Student: The target is the bacterial ribonuclease P protein component.
Target sequence: MRLNNPQDFKRCFQNGKRVKNRAFVLHFVENGGLPARFGVNIAKSKIKKAVERNKIKRVAREAFRRKHLEGLDIVLILRNEKNFNQSECSILINEVFDSLKKNELLTNKNN
Starting antibody, heavy-chain and light-chain variable domains: VH: EVQLVESGGGLIQPGGSLRLSCVVSGFTVSKYLLSWIRQAPGKGLEWVSVIGNEGRTKYADSVKGRFTISRDSSQNTLYLQMNSLRAEDTAVYYCARGARSFFAWGQGTLVTVSS VL: DIQMTQSPSPLSASVGDRVTITCQASQDIDTNLNWYQQKPGKAPKLLIHDTTNLEAGVPSRFSGSGSGTDFTFTISSLQPEDIATYYCQQYYEAPLTFGGGTKVEIK

Co-folded model of the target and the binder:
Amino acid sequence: MRLNNPQDFKRCFQNGKRVKNRAFVLHFVENGGLPARFGVNIAKSKIKKAVERNKIKRVAREAFRRKHLEGLDIVLILRNEKNFNQSECSILINEVFDSLKKNELLTNKNN
Amino acid sequence: EVQLVESGGGLIQPGGSLRLSCVVSGFTVSKYLLSWIRQAPGKGLEWVSVIGNEGRTKYADSVKGRFTISRDSSQNTLYLQMNSLRAEDTAVYYCARGARSFFAWGQGTLVTVSS
Amino acid sequence: DIQMTQSPSPLSASVGDRVTITCQASQDIDTNLNWYQQKPGKAPKLLIHDTTNLEAGVPSRFSGSGSGTDFTFTISSLQPEDIATYYCQQYYEAPLTFGGGTKVEIK
């Protein structure tokens, strides 16, 4: 599911926690037990071409879908775009989502 | 108004079984993360089990293999099937909304396991 | 498993007093800590989420602070309706664990 409401983005930034790597930050906050929702914002000032921003957004949304997170509202922010390409993008996005997984109660083998 | 109402508690001998029910109103049982938490008389709170939005479950080690959390969307009800009950399972059992934090609670149902 | 140790228990105080309850985790839990209030004969109620975030409708006299292993819950001016047992709870990892509780009484 997507975060589309600016108020939901703001809540993640103001009340949420962060995990990060050299390129990306995930902001996340509990959403009262609902299915996870995901928003991604890639600033035009960081990546000028819309087609390149949309490629990153697509990679991010696919990574989110594969993690099967629950009960969180999550926002991905690009912090540093220098010297990375499409293959680094996927690696870095998956890495930051993996950092978030230590906060996920239902992620594994005790099911 | 959000309400969770537990029922099904009672007196049972060790080795017996009970099924607890938690009837939910004000939200949809199939959509939310839902948990059971228990409190032995005069004691603190103990997390028991959770069921996720996608139906994944997790249990405290003390109940794993004996207790089963489930839900029925048509009845908007959460269940806890408790088998092979022991004296240490004696507690008030609460259902709650959430998995990490417990945002809404029922009033609880007492389970007493005694010979 | 992460053990949560609360103190004091019990606690007697007068109306208007500043009440402080501490909670210590057996390992670093970052800020993954909640506070609940349980009034006599009632279910627990979440007051504070993620160490410092007051839940909607919770009076501003309640506050929380800390990180890592040491956490504090404060009632700035105790009111008669605050008679309850207070529990901390970590959600850093499963199994989720609660402190032993602090019963607050009016003397």
Residues are numbered sequentially along each chain.

Tutor: Every structure and every effect here is computed, not measured: each effect comes from comparing the interface scores that a structure prediction model gives.

Student: The first variant takes the starting antibody as the parent and carries heavy-chain R100Y with light-chain Y92S and L96Q. In the parent, heavy-chain R100 packs against target E30 and L72, hydrogen-bonds to the backbone of target E70 and forms a salt bridge with target E104. Light-chain L96 packs on target L105, while light-chain Y92 has no lasting contact. Do these substitutions strengthen the binding of the antibody to the target?

Tutor: No, binding is predicted to get much weaker, so the parent stays. Heavy-chain Y100 still packs on target E30 and L72, and also on E104 and L105, but the salt bridge and hydrogen bond are gone. Light-chain Q96 keeps its place on target L105, and light-chain Y91 loses a hydrogen bond to target K17. A likely factor is charge, since neutral tyrosine cannot pair with acidic E104. The three substitutions arrive together, though, so none can be blamed alone.

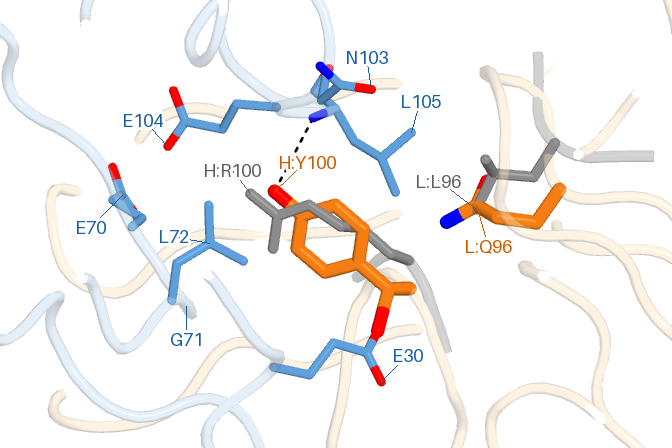
Heavy-chain R100Y and light-chain L96Q, with the old side chains in gray, the new ones in orange and target residues E30, E70, G71, L72, N103, E104 and L105 in blue. These views use one predicted model apiece and draw its polar contacts as dashes; some don't hold up in repeat predictions, and the text doesn't count them.

Student: The next variant combines heavy-chain L33H and V50M with light-chain A94G. Heavy-chain L33 packs on target G33 and E70, and its backbone hydrogen-bonds with the backbone of G33. Heavy-chain V50 only grazes target L106, and light-chain A94 only grazes target L105. Does binding survive intact?

Tutor: No, it is predicted to weaken greatly, and the parent is unchanged. The model no longer settles on a placement for this variant, so there are no new contacts to read. One possible reason is that histidine puts a polar ring where a greasy leucine sat, but the variant doesn't separate that from the other two substitutions.

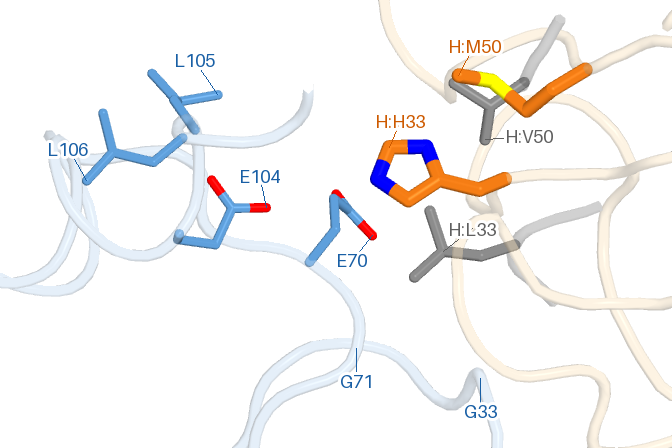
Heavy-chain L33H and V50M, with target residues G33, E70, G71, E104, L105 and L106.

Student: Now light-chain Y92S alone. Y92 sits in the third light-chain loop and has no lasting contact with the target. Is complex formation favoured or disfavoured?

Tutor: Neither; formation is predicted to be about the same, and the parent stays. Light-chain S92 brushes target N103 and L105, while light-chain H49, elsewhere, loses its hydrogen bond and packing with target E30. The simplest inference is that a side chain contributing little contact can be trimmed at little cost.

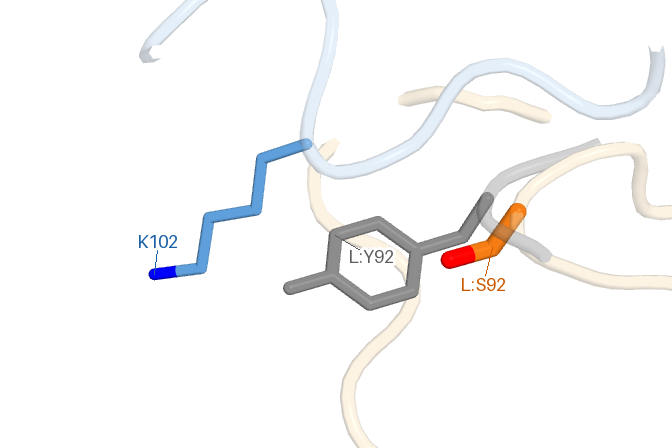
Light-chain Y92S, with target residue K102.

Student: Next, three heavy-chain substitutions: Y32A, R97T and F103Y. Y32 packs on target G33 and L34, R97 hydrogen-bonds to the backbone of target G32, and F103 packs on target E30 and G32. Assess whether they damage binding.

Tutor: They don't, as a set; binding is predicted to hold about steady, without displacing the parent. Heavy-chain A32 and T97 are left with slight touches on target G33 and G32. Heavy-chain Y103 keeps the packing and adds a hydrogen bond to target E30, which fits a tyrosine being a phenylalanine with a hydroxyl. Elsewhere, heavy-chain F27 now packs on target L34, and heavy-chain N53 reaches the backbone of target G71, while light-chain H49 loses target E30. Gains may be offsetting losses, so this doesn't show that each substitution is harmless.

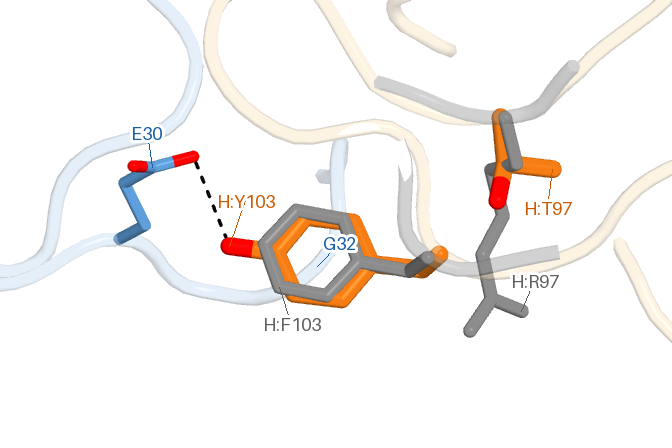
Heavy-chain F103Y and R97T, with target residues E30 and G32.

Student: Heavy-chain L33 comes up again, this time as L33N with nothing else changed. It's the leucine that packs on target G33 and E70 and pairs backbone to backbone with G33. Does L33N strengthen binding?

Tutor: No, binding is predicted to be far weaker, and the parent remains. The model finds no dependable placement for the variant. Here the substitution stands alone, so the loss belongs to it. Asparagine is polar where leucine is hydrophobic, which probably costs packing, and the L33H variant fits the same reading.

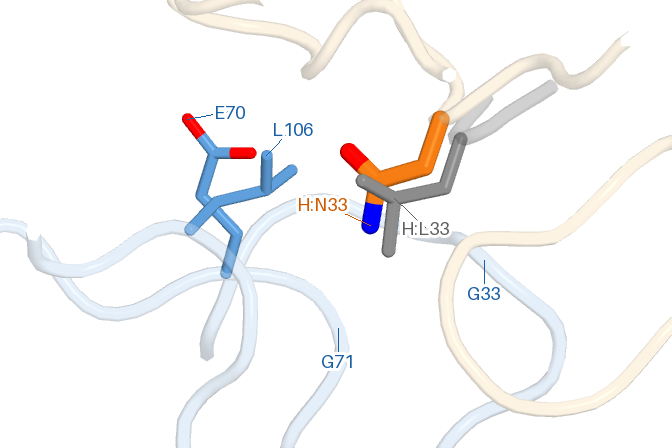
Heavy-chain L33N, with target residues G33, E70, G71 and L106.

Student: The next variant has heavy-chain Y32T and Y59R with light-chain D50E. Heavy-chain Y32 packs on target G33 and L34, heavy-chain Y59 has no lasting contact, and light-chain D50 packs on target K17 and forms a salt bridge with it. Does binding survive these?

Tutor: Yes, and it is predicted to improve, so this variant becomes the parent. Heavy-chain R59 now packs on target N111 and hydrogen-bonds to its backbone. Light-chain E50 keeps both the packing and the salt bridge with target K17, and light-chain D30 adds a second salt bridge there. Heavy-chain T32 merely brushes target G33. Light-chain Y91 gives up its hydrogen bond to K17, and heavy-chain N53 trades packing on target P35 for a hydrogen bond to the backbone of G71. The new arginine contact is a plausible contributor, but the gain belongs to the set.

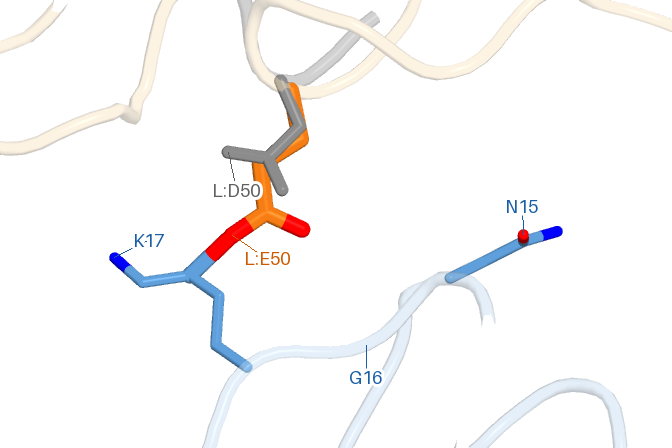
Light-chain D50E, with target residues N15, G16 and K17.

Student: On that new parent, the variant is heavy-chain R100N with light-chain Y91Q and L96V. Heavy-chain R100 keeps its salt bridge with target E104 and its hydrogen bond to the E70 backbone, and packs on target E30, L72 and L105. Light-chain Y91 just touches target E30 and L105, and light-chain L96 packs on L105. Is complex formation favoured or disfavoured?

Tutor: Strongly disfavoured, by prediction, and the parent holds. The variant has no reliable modelled placement. Asparagine is short and uncharged, so it cannot replace arginine's pairing with E104. That matches the earlier R100Y variant, but in both cases other substitutions come along, so the evidence against losing R100 is consistent rather than isolated.

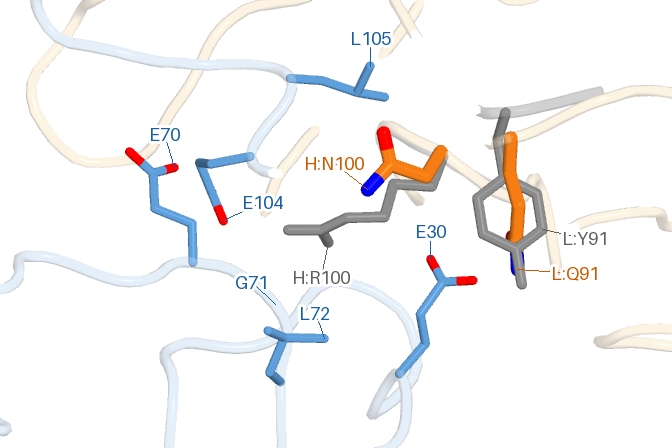
Heavy-chain R100N and light-chain Y91Q, laid onto the earlier design's pose, with target residues E30, E70, G71, L72, E104 and L105.

Student: Heavy-chain N53S is next, by itself. The N53 side chain hydrogen-bonds to the backbones of target G33 and G71 and packs on target E70, and its own backbone also hydrogen-bonds to E70. Does N53S damage binding?

Tutor: It doesn't; binding is predicted to be about the same, and the parent stays. Heavy-chain S53 keeps the backbone hydrogen bond to target E70 and adds one from its side chain, while the links to G33 and G71 disappear. Heavy-chain R97 shifts its packing from target G32 to G33 and L34. Serine is smaller but still polar, which may be enough here.

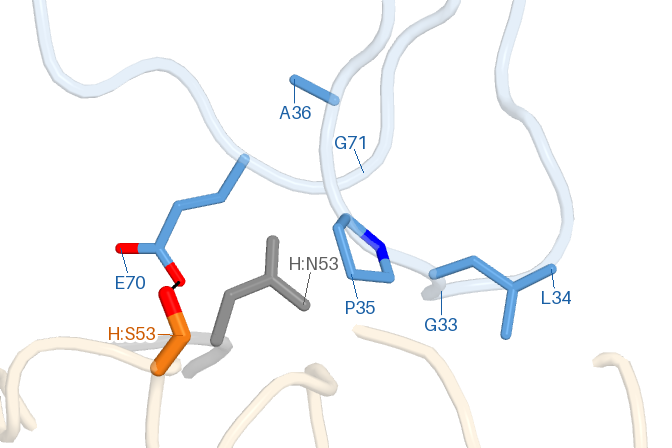
Heavy-chain N53S, with target residues G33, L34, P35, A36, E70 and G71.

Student: Then heavy-chain R56Y alone. R56 forms a salt bridge with target E70, and it hydrogen-bonds to and packs on target N108. Does this substitution strengthen binding?

Tutor: Yes, it is predicted to strengthen binding, and the variant becomes the parent. Heavy-chain Y56 swaps the salt bridge for a hydrogen bond to target E70, and packs on E70, N108 and K109. Nearby, heavy-chain K58 gains a hydrogen bond to target T107, heavy-chain T57 pairs backbone to backbone with N111, and heavy-chain L33 now packs on L106. Heavy-chain N53 loses its hydrogen bonds to G33 and G71. The likely advantage is a broad aromatic ring that packs widely and still offers a hydroxyl.

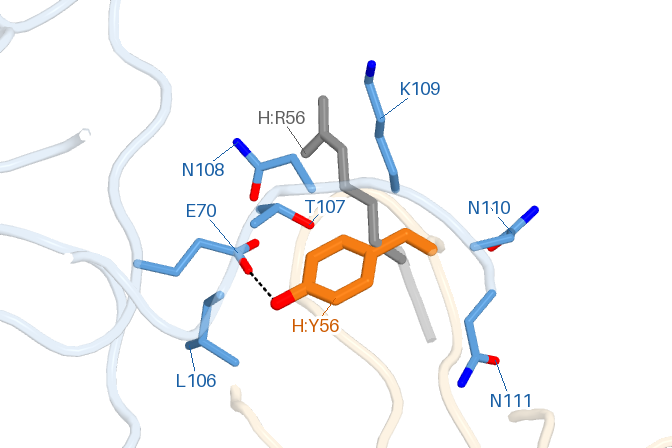
Heavy-chain R56Y, with target residues E70, L106, T107, N108, K109, N110 and N111.

Student: From that parent, the variant carries heavy-chain N53S and Y56W with light-chain E50D. Heavy-chain N53 packs on target E70 and hydrogen-bonds to it through its backbone, heavy-chain Y56 has the contacts you just gave, and light-chain E50 packs on and salt-bridges target K17. Does binding survive?

Tutor: Yes, about intact by prediction, but with no gain, so the parent stays. Heavy-chain W56 reproduces tyrosine's contacts with target E70, N108 and K109, as another large aromatic might. Heavy-chain S53 again hydrogen-bonds to E70. Light-chain D50 keeps its salt bridge with K17 but not the packing, and light-chain D30 loses its own salt bridge there. Heavy-chain L33 and A99 also come away from target L106.

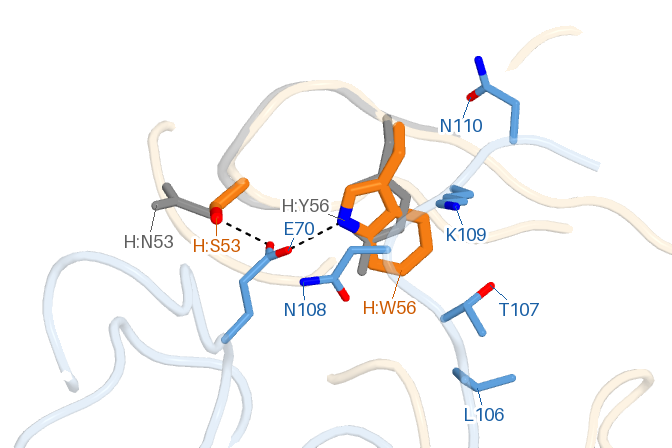
Heavy-chain Y56W and N53S, with target residues E70, L106, T107, N108, K109 and N110.

Student: Heavy-chain R97T now appears alone. R97 hydrogen-bonds to the backbone of target G32. Is complex formation favoured or disfavoured?

Tutor: Disfavoured, by prediction, and the parent is kept. Heavy-chain T97 only skims target G32, and heavy-chain E54 now lies close to target E70, which has the same charge. Threonine is probably too short to replace arginine's hydrogen bond. The earlier set containing R97T came out about even, but in a different parent and with other substitutions that could have masked a cost.

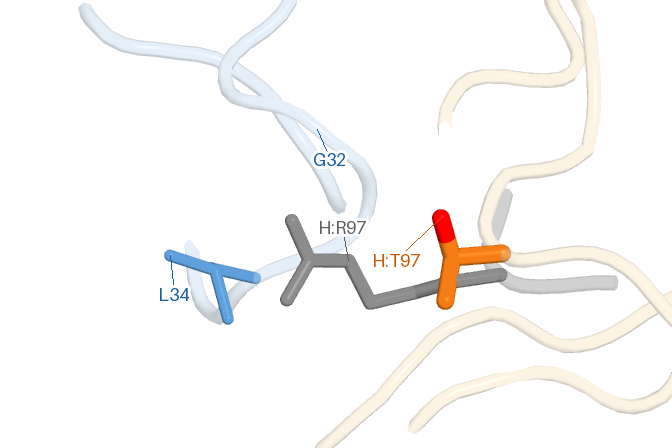
Heavy-chain R97T, with target residues G32 and L34.

Student: The next variant joins heavy-chain E54D and F103K with light-chain N53G. Heavy-chain E54 lightly touches target H68 and E70, heavy-chain F103 packs on target E30 and G32, and light-chain N53 packs on target N15 and hydrogen-bonds to its backbone. Do they damage binding?

Tutor: They do; binding is predicted to suffer badly, and the parent stays. Heavy-chain K103 retains just a faint touch on target G32, light-chain G53 has no lasting contact, and heavy-chain D54 sits near like-charged E70. Light-chain H49 also loses target E30. Replacing an aromatic ring with a flexible charged chain probably hurts packing, but the shares of the three cannot be separated.

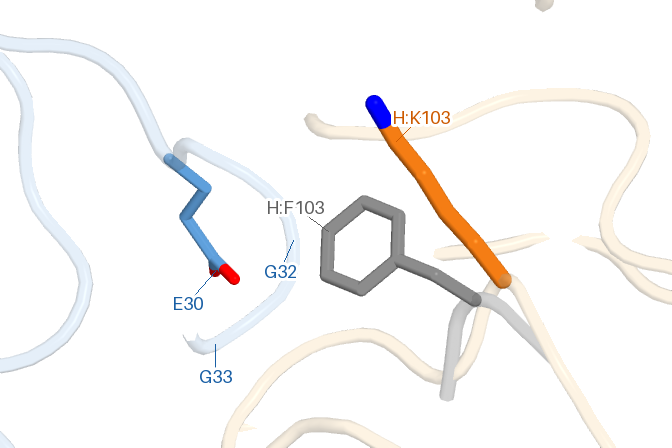
Heavy-chain F103K, with target residues E30, G32 and G33.

Student: Heavy-chain K58Y comes next, alone. K58 hydrogen-bonds to target T107 and packs on target N111. Does it strengthen binding?

Tutor: No, binding is predicted to become much weaker, and the parent remains. The variant's modelled placement is unreliable, so no new contacts can be described. Tyrosine lacks lysine's long, charged chain, and may not fit the same space, though the contacts alone don't explain so large a drop.

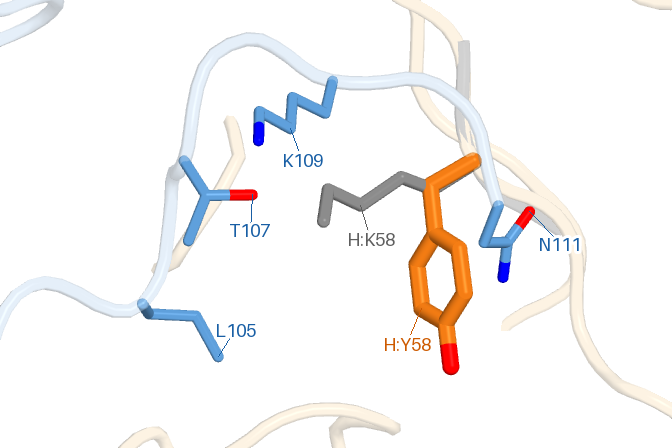
Heavy-chain K58Y, laid onto the earlier design's pose, with target residues L105, T107, K109 and N111.

Student: Then heavy-chain F103R with light-chain N32R and A94S. Heavy-chain F103 packs on target E30 and G32, light-chain N32 hydrogen-bonds to target K17, and light-chain A94 grazes target L105. Does binding survive intact?

Tutor: No, it is predicted to weaken greatly, and the parent is unchanged. Again the model offers no trustworthy placement. Light-chain R32 would bring positive charge towards positively charged K17, a likely source of repulsion, and F103R removes an aromatic ring, as F103K does. Which matters more is unresolved.

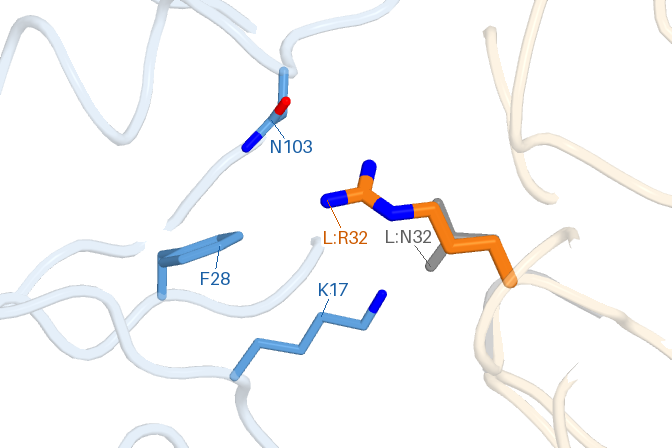
Light-chain N32R, laid onto the earlier design's pose, with target residues K17, F28 and N103.

Student: Light-chain N53D is tried alone. N53 packs on target N15 and hydrogen-bonds to its backbone. Is complex formation favoured or disfavoured?

Tutor: Disfavoured, by prediction, so the parent stays. Light-chain D53 barely meets target N15, and the hydrogen bond is gone. The backbone of heavy-chain S101 gains one to target E30, evidently without making up the difference. Aspartate is close to asparagine in size but charged and without the amide, which probably explains the lost contact.

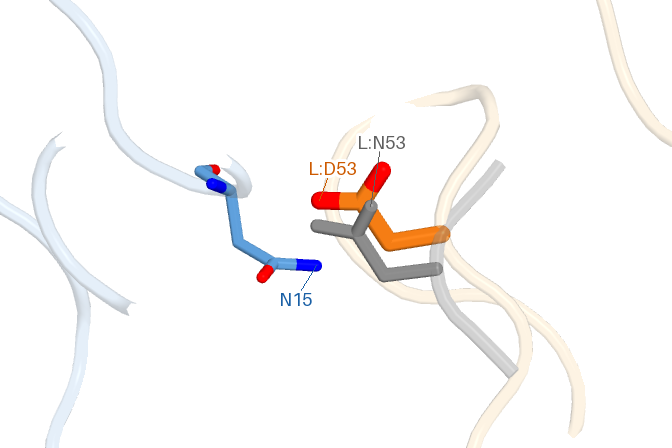
Light-chain N53D, with target residue N15.

Student: The last variant is heavy-chain S101L. S101 hydrogen-bonds to target E30. Does S101L damage binding?

Tutor: It does; binding is predicted to suffer, and the parent stands. Heavy-chain L101 packs on target E30 but cannot hydrogen-bond through its nonpolar side chain, a poor match for an acidic residue. Heavy-chain Y56 also loses target E70, and heavy-chain L33 loses L106, though heavy-chain N53 regains contacts with G33, P35 and G71.

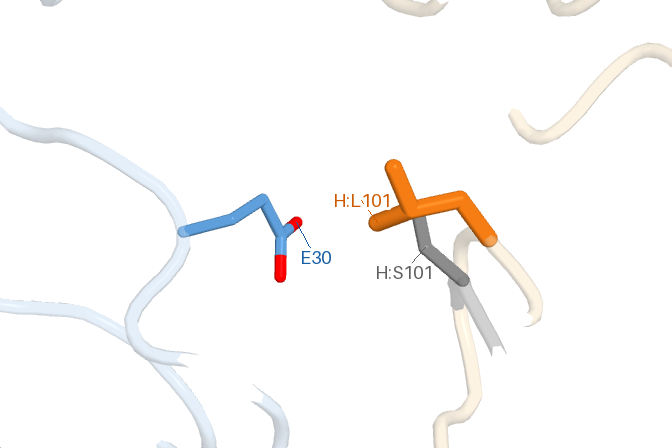
Heavy-chain S101L, with target residue E30.

Student: Which design ends up best, and how does it compare with the start?

Tutor: The R56Y variant is best, and its predicted binding is far better than the start's. It differs by heavy-chain Y32T, R56Y and Y59R and light-chain D50E.
Final antibody, heavy-chain and light-chain variable domains: VH: EVQLVESGGGLIQPGGSLRLSCVVSGFTVSKTLLSWIRQAPGKGLEWVSVIGNEGYTKRADSVKGRFTISRDSSQNTLYLQMNSLRAEDTAVYYCARGARSFFAWGQGTLVTVSS VL: DIQMTQSPSPLSASVGDRVTITCQASQDIDTNLNWYQQKPGKAPKLLIHETTNLEAGVPSRFSGSGSGTDFTFTISSLQPEDIATYYCQQYYEAPLTFGGGTKVEIK

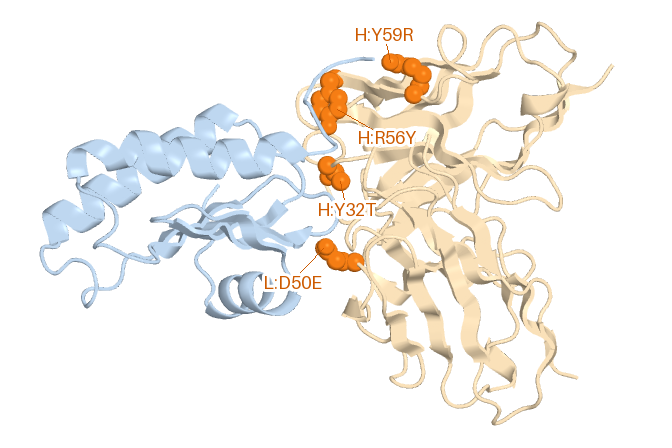
The whole final complex, with the target in pale blue, the antibody in pale orange and the side chains that differ from the start as orange spheres.

Student: So what does this target want from a binder?

Tutor: The predictions favor a hydrophobic leucine at heavy-chain 33, against target G33, E70 and L106; polar replacements there are best avoided. They favor a large aromatic at heavy-chain 56, where tyrosine beats arginine and tryptophan appears to serve. Lysine at heavy-chain 58 and arginine at 97 are worth keeping, as is a small polar serine at 101, facing target E30.

Other lessons are less certain because substitutions came together. Arginine at heavy-chain 100 looks important beside acidic E30 and E104, and an aromatic at 103 looks safer than a positive charge. Arginine at heavy-chain 59 and an acid at light-chain 50, opposite target K17, belong to the best design, but neither is tested alone. Positive charge at light-chain 32, near K17, looks risky.

Light-chain N53 should stay, since aspartate weakens predicted binding by itself. There is more freedom at heavy-chain 53, where serine does about as well as asparagine, at light-chain 92, and probably at heavy-chain 32, where a large aromatic doesn't seem to be needed. Whether any of these antibodies really binds remains unknown.